# Mutational analysis of a nanobody designed against NirD

Target, the bacterial nitrite reductase small subunit NirD: MNVTTDNWMKVAAVADVPPLSGRVVRTKNGEIALFHAGDGNFYAIDNTCPHKGGPLSEGIVHDCRVTCPLHNWVLNLKTGEAQAPDEGKVATYQVKVEDGVVYLKLGGA

Starting binder, a 125-residue nanobody (VHH): QVQLVESGGGSVQAGGSLRLSCAASGRSFTIVIAAWFRQAPGKERENVAVIIWDSGETYYAESVKGRFTISRDNAKNTVYLQMNSLKPEDTAVYYCAAIARLPDRRPPGGGLKYWGQGTQVTVSS

The two are predicted to dock like this:
């Protein structure tokens, strides 16, 4: 059980996640993919592609999207939604950056 | 299966240029997206440029924007990285990566991200 009600977890230093890359964050409730997107912001979504479960953290990040390596679905990192013609979405999570450190809010979007 | 082979690496003085090539080969594949990554000693591998195969849209890391240009040749299944105004901090092993669809595999499960073995770029001051 988390000892705080705010549930912000330190997950990375900004310097350890280069732009256009992703990391897996392992939590009690599953894997979350953390991305440093092309706009300079960080985004977090469930790590499991909605199609067949491919690991989104292993995809290729382009702008604010990621192409899943397993079946090439494209997910919007801001919304978690699959790009047409594919349909589906993954949960998103709040992310903040303070003093060069990336925090993830546990408990969902 | 898809194989990626990089070439064009080498040593150059700061301010110089190099052009990297990455040829994709294999049986019955279509490239969906390609990228160049680089890794300097002791550093994390970083994505420096991405190209969407169909549209030709490109994306760059801020550290290389305006100096590097990613491009592709559809007929040769080849992606390029033109690197201009090179700086010592561009010294790294450069890797080509691509996600490819394998249309003859059903159900889908073989369209994976593929990596080249890397080519060294060294920029001296």
């Amino acid at each position: 059980m988390n000892v705080t009600t705010d549930n912000w977890m330190k997950v990375a230093a900004v310097a350890d996640v280069p732009p256009l890359s992703g990391r897996v964050v392992r939590t009690k409730n599953g894997e979350i993919a953390l991305f440093h997107a092309g706009d300079g912001n960080f985004y977090a979504i469930d790590n499991t592609c909605p199609h067949k479960g491919g690991p989104l953290s292993e995809g290729i990040v382009h702008d604010c999207r990621v192409t899943c390596p397993l079946h090439n679905w494209v997910l919007n990192l801001k919304t978690g939604e699959a790009q047409a013609p594919d349909e589906g979405k993954v949960a998103t999570y709040q992310v903040k950056v303070e003093d060069g450190v990336v925090y993830l809010k546990l408990g969902g979007a | 299966q898809v194989q990626l082979v990089e070439s064009g690496g080498g040593s150059v003085q700061a301010g110089g240029s190099l052009r990297l090539s990455c040829a994709a080969s294999g049986r019955s594949f279509t490239i969906v997206i390609a990228a160049w990554f680089r890794q300097a000693p002791g550093k994390e591998r970083e994505n420096v440029a991405v190209i969407i195969w169909d549209s030709g849209e490109t994306y760059y890391a801020e550290s290389v924007k305006g100096r590097f240009t990613i491009s592709r040749d559809n007929a040769k299944n080849t992606v390029y990285l033109q690197m201009n105004s090179l700086k010592p901090e561009d010294t790294a092993v450069y890797y080509c990566a691509a996600i490819a669809r394998l249309p003859d595999r059903r159900p889908p499960g073989g369209g994976l991200k593929y990596w080249g073995q890397g080519t060294q770029v060294t920029v001296s001051s």

The site combines a strand of the target (I60, V61, H62) with its T67–N72 stretch, flanked by target P18, L20, R23 and E58. The binder's CDR1 and CDR2 mostly meet the strand, CDR3 reaches the T67–N72 stretch, and the framework covers the flank. Numbering is sequential along each chain and follows no antibody scheme.

Every structure and every effect on binding reported here comes from computation rather than experiment. All mutations are in the binder, and each trial is compared with the incumbent, the best design up to that point.

## Trial 1: V32G

V32G is a poorer predicted binder. In CDR1, V32 rests against target N72, whereas the variant cannot be placed reliably. Glycine removes that side chain and may also loosen the loop.

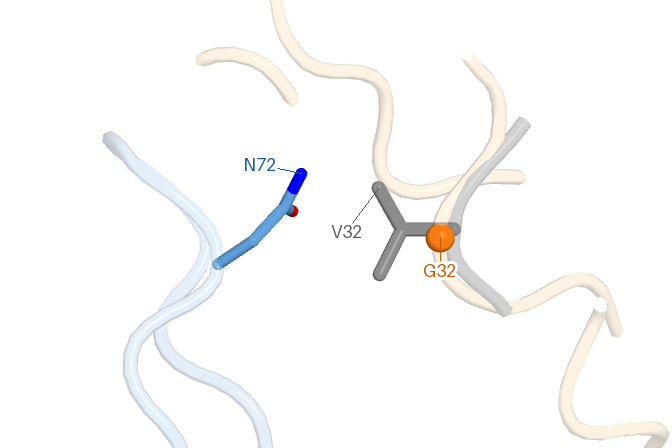
V32G beside target N72, with the old side chain in gray, the new in orange and target residues in blue. The close-ups each come from a single predicted structure, whose polar contacts are dashed; the text follows the consensus of the predictions, so the two can differ.

## Trial 2: A100S, G109S

This CDR3 pair comes out ahead in the prediction and becomes the incumbent. A100 only grazes target N72, but S100 hydrogen-bonds to it through the backbone. Position 109 loses its backbone hydrogen bond to target H71. The trade suggests a shift in the loop, which cannot be assigned to either mutation alone.

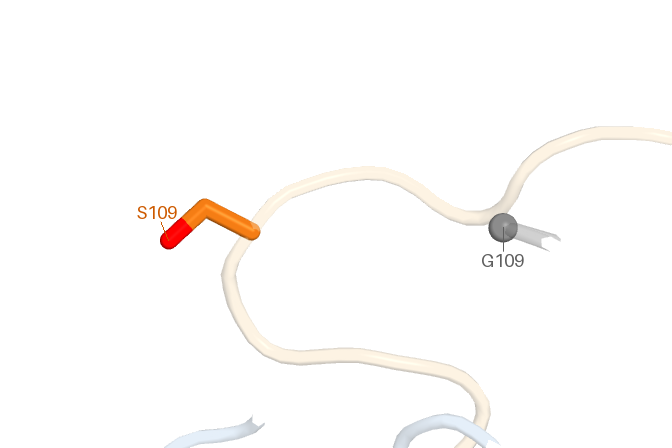
G109S, with the old binder superposed on the new pose and no target residue near enough to draw.

## Trial 3: V50W, Y59K, G111L

Together, V50W, Y59K and G111L are computed to be strongly unfavorable. In CDR2, V50 contacts target I60, while Y59 lies against target H62 and D63 and hydrogen-bonds to target R65. CDR3's G111 skims target P69 and L70. No reliable pose emerges, perhaps because two positions gain bulk while a third loses its aromatic ring.

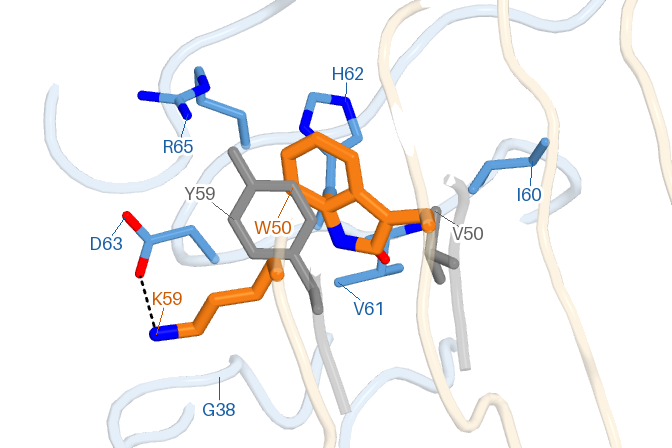
V50W and Y59K near target I60, H62, D63 and R65.

## Trial 4: I99S, S100L, K113L

I99S, S100L and K113L are jointly predicted to stabilize the complex, and all three are carried forward. Position 99 trades packing against target I60, T67 and P69 for a hydrogen bond to target N72, and L100 keeps its backbone bond there. K113 gives up its contacts with target E58, including a hydrogen bond. L113 instead covers target I60 and P69, nonpolar partners well suited to leucine, and bonds backbone to backbone with the proline.

The unchanged L112 gains a backbone bond to target L70 and packing against target H71 and N72. Binder V32, I33 and E44 lose contacts with target N72, T67 and D16, respectively. CDR3 appears to reseat as a unit, so the credit is shared.

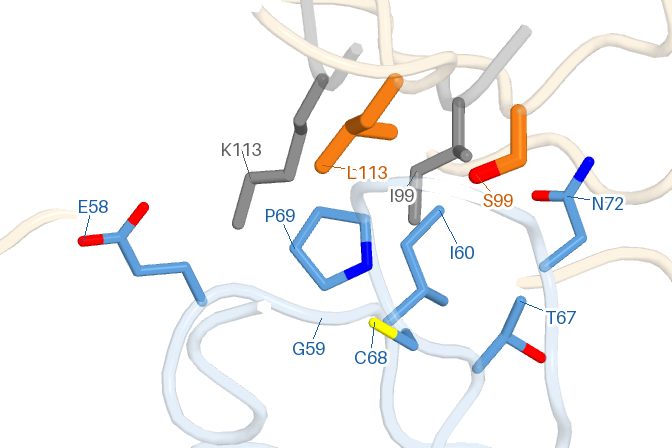
I99S and K113L near target E58, I60, P69 and N72.

## Trial 5: S99D, L112R, L113F

S99D, L112R and L113F come out far behind in the prediction, with no dependable pose. The set puts charges in place of S99, which bonds to target N72, and L112, which lies along target P69–N72. It also enlarges the side chain over target I60. Either charge burial or crowding could be responsible.

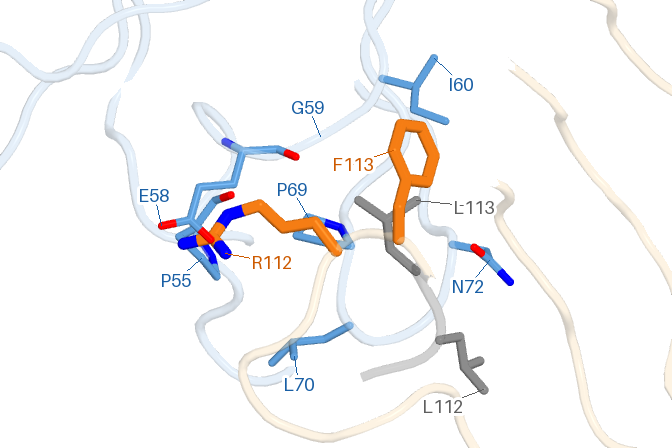
L112R and L113F overlaid on the incumbent's pose, near target I60, P69, L70 and N72.

## Trial 6: S99I, L100A

Restoring the starting residues with S99I and L100A is expected to reduce affinity. I99 again packs against target I60, T67 and P69, and CDR1 regains contacts. However, both hydrogen bonds from positions 99 and 100 to target N72 disappear, as do L112's bond to target L70 and the packing of P107 and L112 on target H71. The recovered contacts apparently do not compensate.

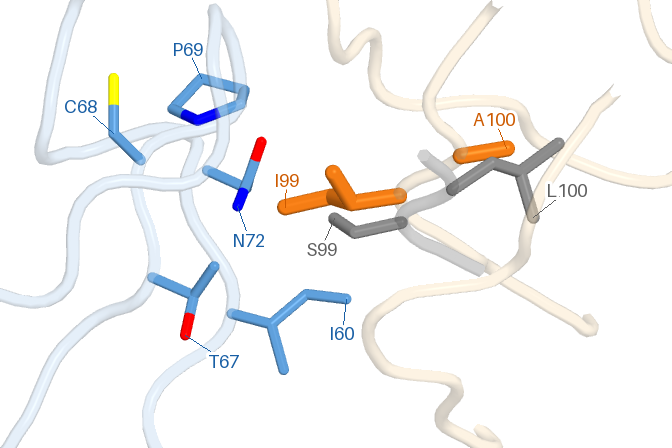
S99I and L100A near target I60, T67, P69 and N72.

## Trial 7: S99D, G110M

The S99D, G110M variant is a much poorer predicted binder. It replaces the serine bonded to target N72 and a glycine at the fringe of target L70, and its placement is uncertain. Aspartate may be costly to bury, or the loop may need glycine's flexibility.

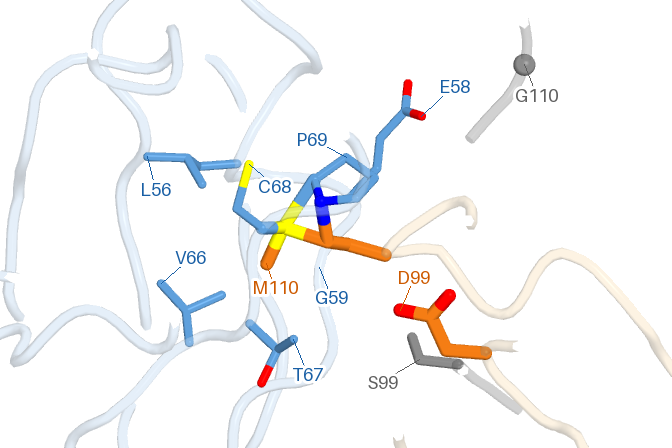
S99D and G110M, shown with target E58, T67 and P69.

## Trial 8: S55D, S99I, L100A

S55D with S99I and L100A is predicted to destabilize the complex greatly. I99 again trades the bond to target N72 for packing, and A100 loses contact. Binder N47 and L112 lose hydrogen bonds to the backbone of target L20 and P69, respectively. Only S55D distinguishes this variant from trial 6, yet this CDR2 position has no persistent target contact with either residue, so any added cost seems indirect.

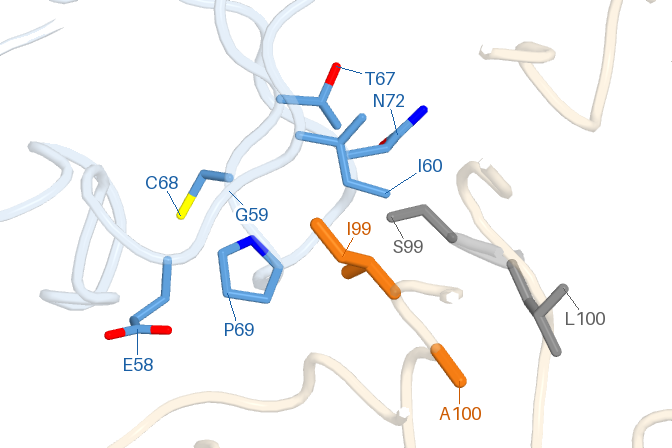
S99I and L100A alongside target I60, P69 and N72.

## Trial 9: S99A, G111A, L112D

The prediction puts S99A, G111A and L112D far behind, without a credible pose. Alanine lacks the hydroxyl that S99 can offer target N72, and G111A restricts the backbone beside target P69. Aspartate is probably a poor substitute for leucine against target L70 and H71.

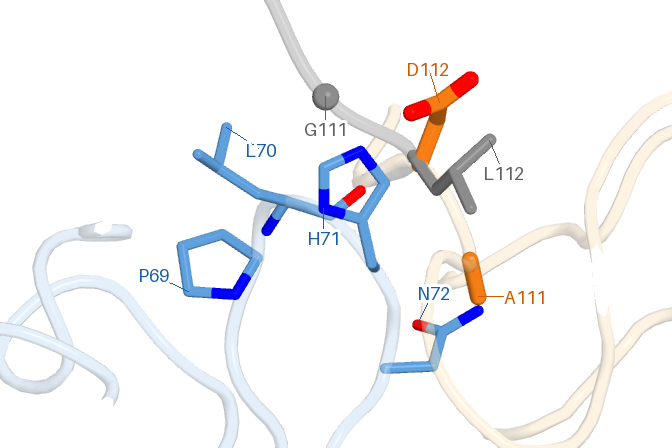
L112D and G111A overlaid on the incumbent's pose, near target P69, L70, H71 and N72.

## Trial 10: Y59R, S109A, G111A

Y59R, S109A and G111A are expected to reduce affinity sharply. Y59 loses the ring that lies against target H62 and D63, while the other two positions have only marginal contact around target L70. Arginine might seem to suit target D63, but no trustworthy pose supports that pairing.

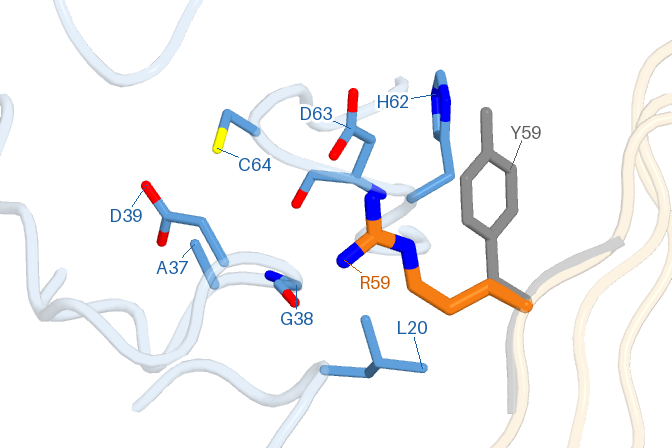
Y59R overlaid on the incumbent's pose, near target H62 and D63.

## Trial 11: I52R, Y59H, L100N

Combining I52R, Y59H and L100N is computed to be highly unfavorable and leaves the pose unresolved. I52 and Y59 both contact target H62, and L100 bonds through its backbone to target N72. More polar replacements may strip away the nonpolar cover over that histidine.

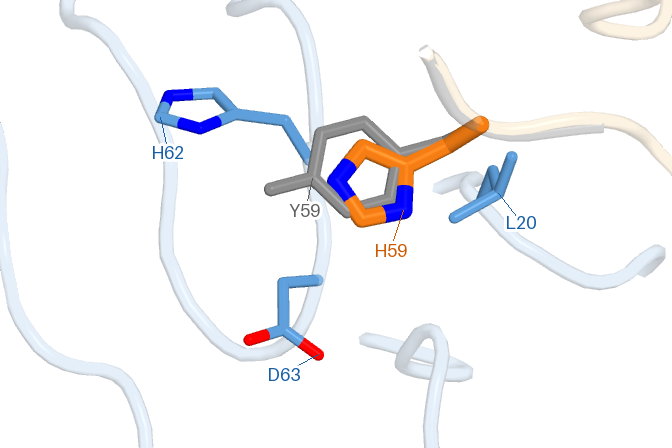
Y59H overlaid on the incumbent's pose, near target L20, H62 and D63.

## Trial 12: L100A, S109R, L113I

L100A, S109R and L113I yield a far poorer predicted binder. I113 still covers target I60 and P69 but loses the backbone bond, possibly because its branched side chain constrains the main chain. A100 no longer bonds to target N72, and R109 finds no lasting partner. L112 also loses its bond to target L70 and its packing on target H71 and N72, suggesting a displaced loop.

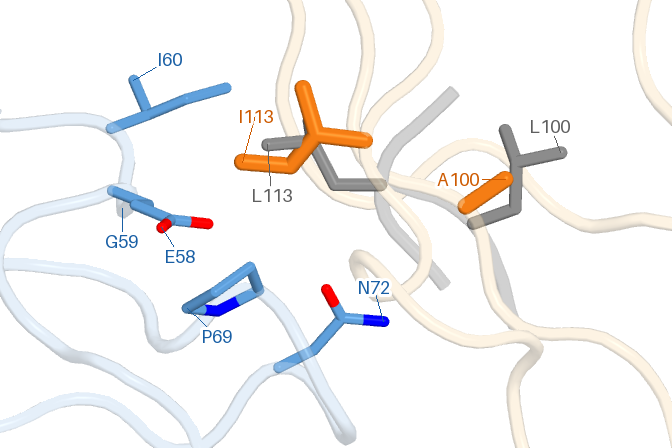
L113I and L100A near target I60, P69 and N72.

## Trial 13: I33Y, R101G, S109G

With I33Y, R101G and S109G, the design falls far behind in the prediction and has no well-defined pose. I33 sits against target I60 and H62, where tyrosine may not fit. R101 and S109 make little contact, but two new glycines could loosen CDR3.

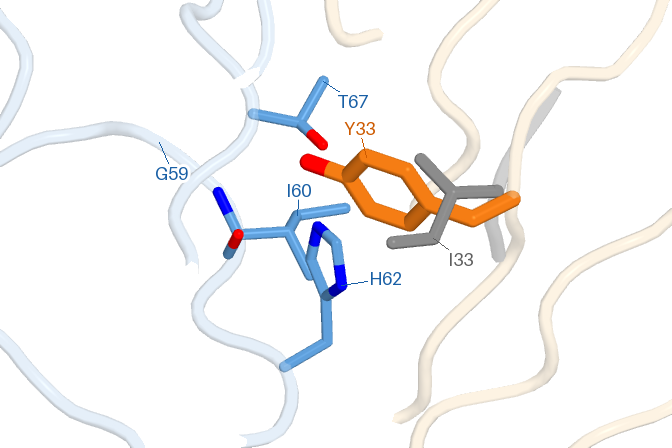
I33Y overlaid on the incumbent's pose, near target I60, H62 and T67.

## Trial 14: A35P, L112W

A35P and L112W are predicted to destabilize the complex severely, and no convincing pose is found. A35 touches target I60, and proline there could distort the binder's strand. Tryptophan may be too large for L112's place along target L70–N72.

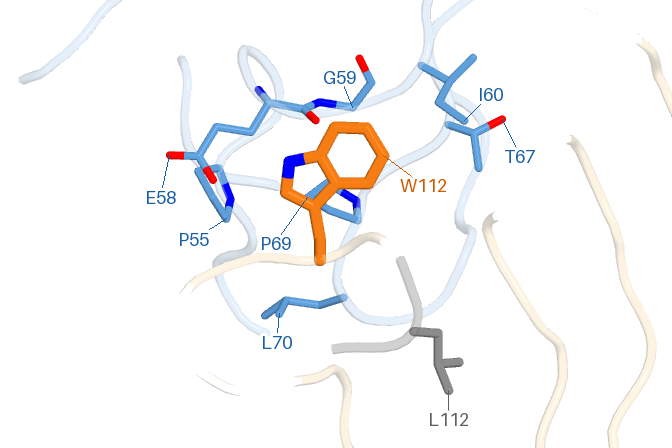
L112W overlaid on the incumbent's pose, near target I60, P69 and L70.

## Trial 15: R105K

R105K leaves predicted binding essentially unchanged and is not retained. Neither residue makes sustained contact with the target, and this CDR3 swap preserves the positive charge.

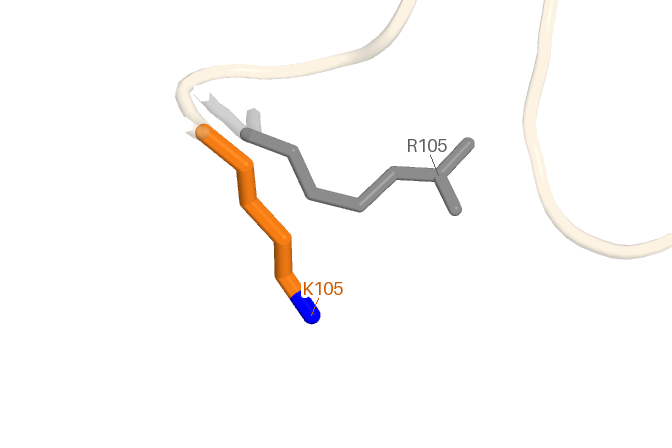
R105K, with no target residue near enough to draw.

## Trial 16: Y59L, S109W, L112Y

Y59L, S109W and L112Y are computed to be very unfavorable as a set. They remove the ring against target H62 and add two large rings near target L70. Crowding is plausible, but the pose is too uncertain to confirm it.

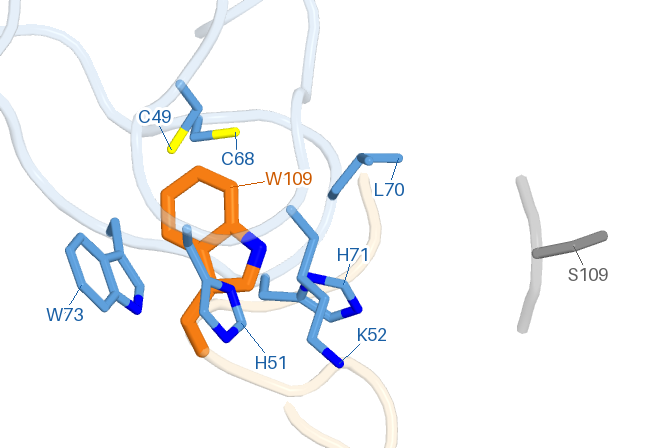
S109W overlaid on the incumbent's pose, near target H51, L70, H71 and W73.

## Trial 17: I52G, S109N

I52G with S109N is expected to reduce affinity greatly, and the variant has no reliable placement. Glycine removes the side chain that meets target H62. This seems a likelier cause than the change at S109, which only brushes target L70, though the two are not separated.

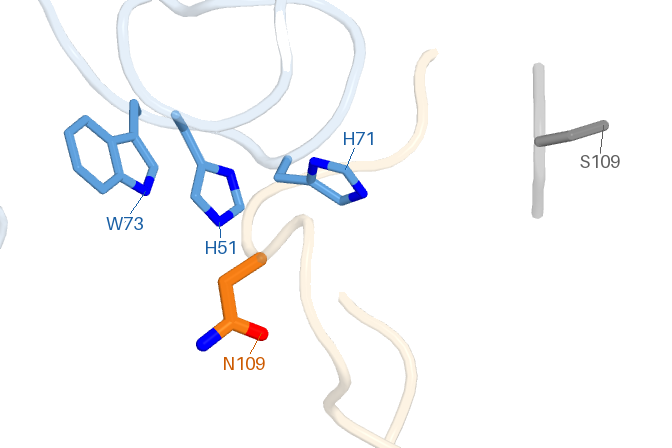
S109N overlaid on the incumbent's pose, near target H51, H71 and W73.

## Trial 18: Y59W, L113Y

Y59W and L113Y come out far behind in the prediction. Both enlarge side chains that are already packed, Y59 against target H62 and D63, and L113 against target I60 and P69. The lack of a credible pose may reflect limited room at either site.

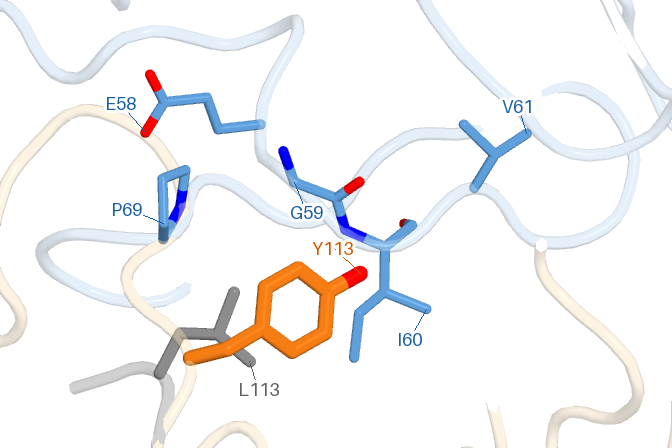
L113Y overlaid on the incumbent's pose, near target E58, I60 and P69.

## Trial 19: R101E

R101E is expected to enhance affinity and becomes the incumbent. Arginine and glutamate alike only graze target N72, so direct contacts do not explain the gain. The charge reversal might act through CDR3 conformation or longer-range electrostatics.

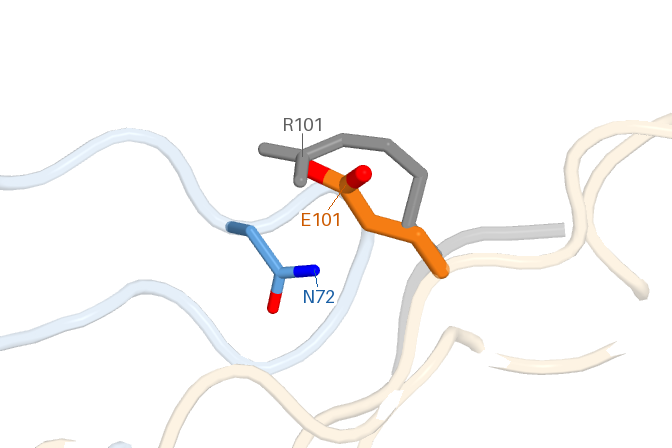
R101E beside target N72.

## The best design and what NirD favors

The best design carries I99S, A100L, R101E, G109S and K113L, all in CDR3. It is a far better predicted binder than the start, although its modelled interface is only moderately confident.

Final sequence: QVQLVESGGGSVQAGGSLRLSCAASGRSFTIVIAAWFRQAPGKERENVAVIIWDSGETYYAESVKGRFTISRDNAKNTVYLQMNSLKPEDTAVYYCAASLELPDRRPPSGGLLYWGQGTQVTVSS

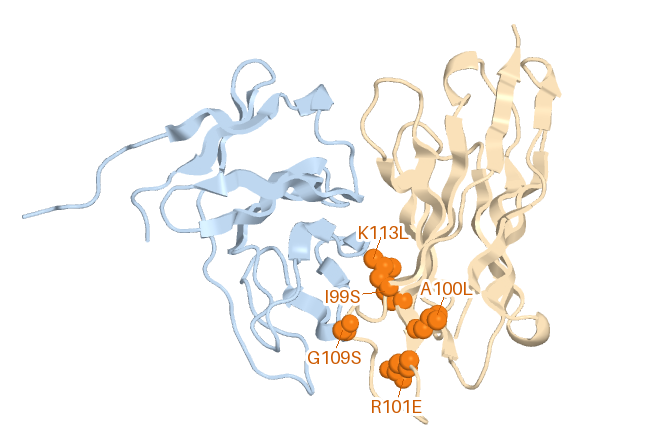
The final complex, with the target in pale blue, the binder in pale orange and side chains that differ from the start as orange spheres.

The predictions favor a CDR3 whose backbone hydrogen-bonds along the target's P69–N72 stretch. Leucines at 112 and 113 supply such bonds while covering target I60 and P69–N72, L100 bonds to target N72, and P107 rests on target H71. Serine at 99 accompanies this arrangement, although its own bond to target N72 is not among the final contacts. Glutamate is preferred to arginine at 101.

Around target I60 and H62, the favored design keeps compact nonpolar side chains (I33, A35, V50 and I52) and the ring of Y59. In the framework, E44 forms a salt bridge with target R23, E46 contacts target P18, and N47 bonds to the backbone of target L20; none of these three was varied.

The predictions argue against larger rings at 33, 50, 112 and 113, charge at 99 or 112, alanine at 100, and replacement of I52, Y59, G110 or G111. Those changes were tested only in combinations, so each warning is provisional.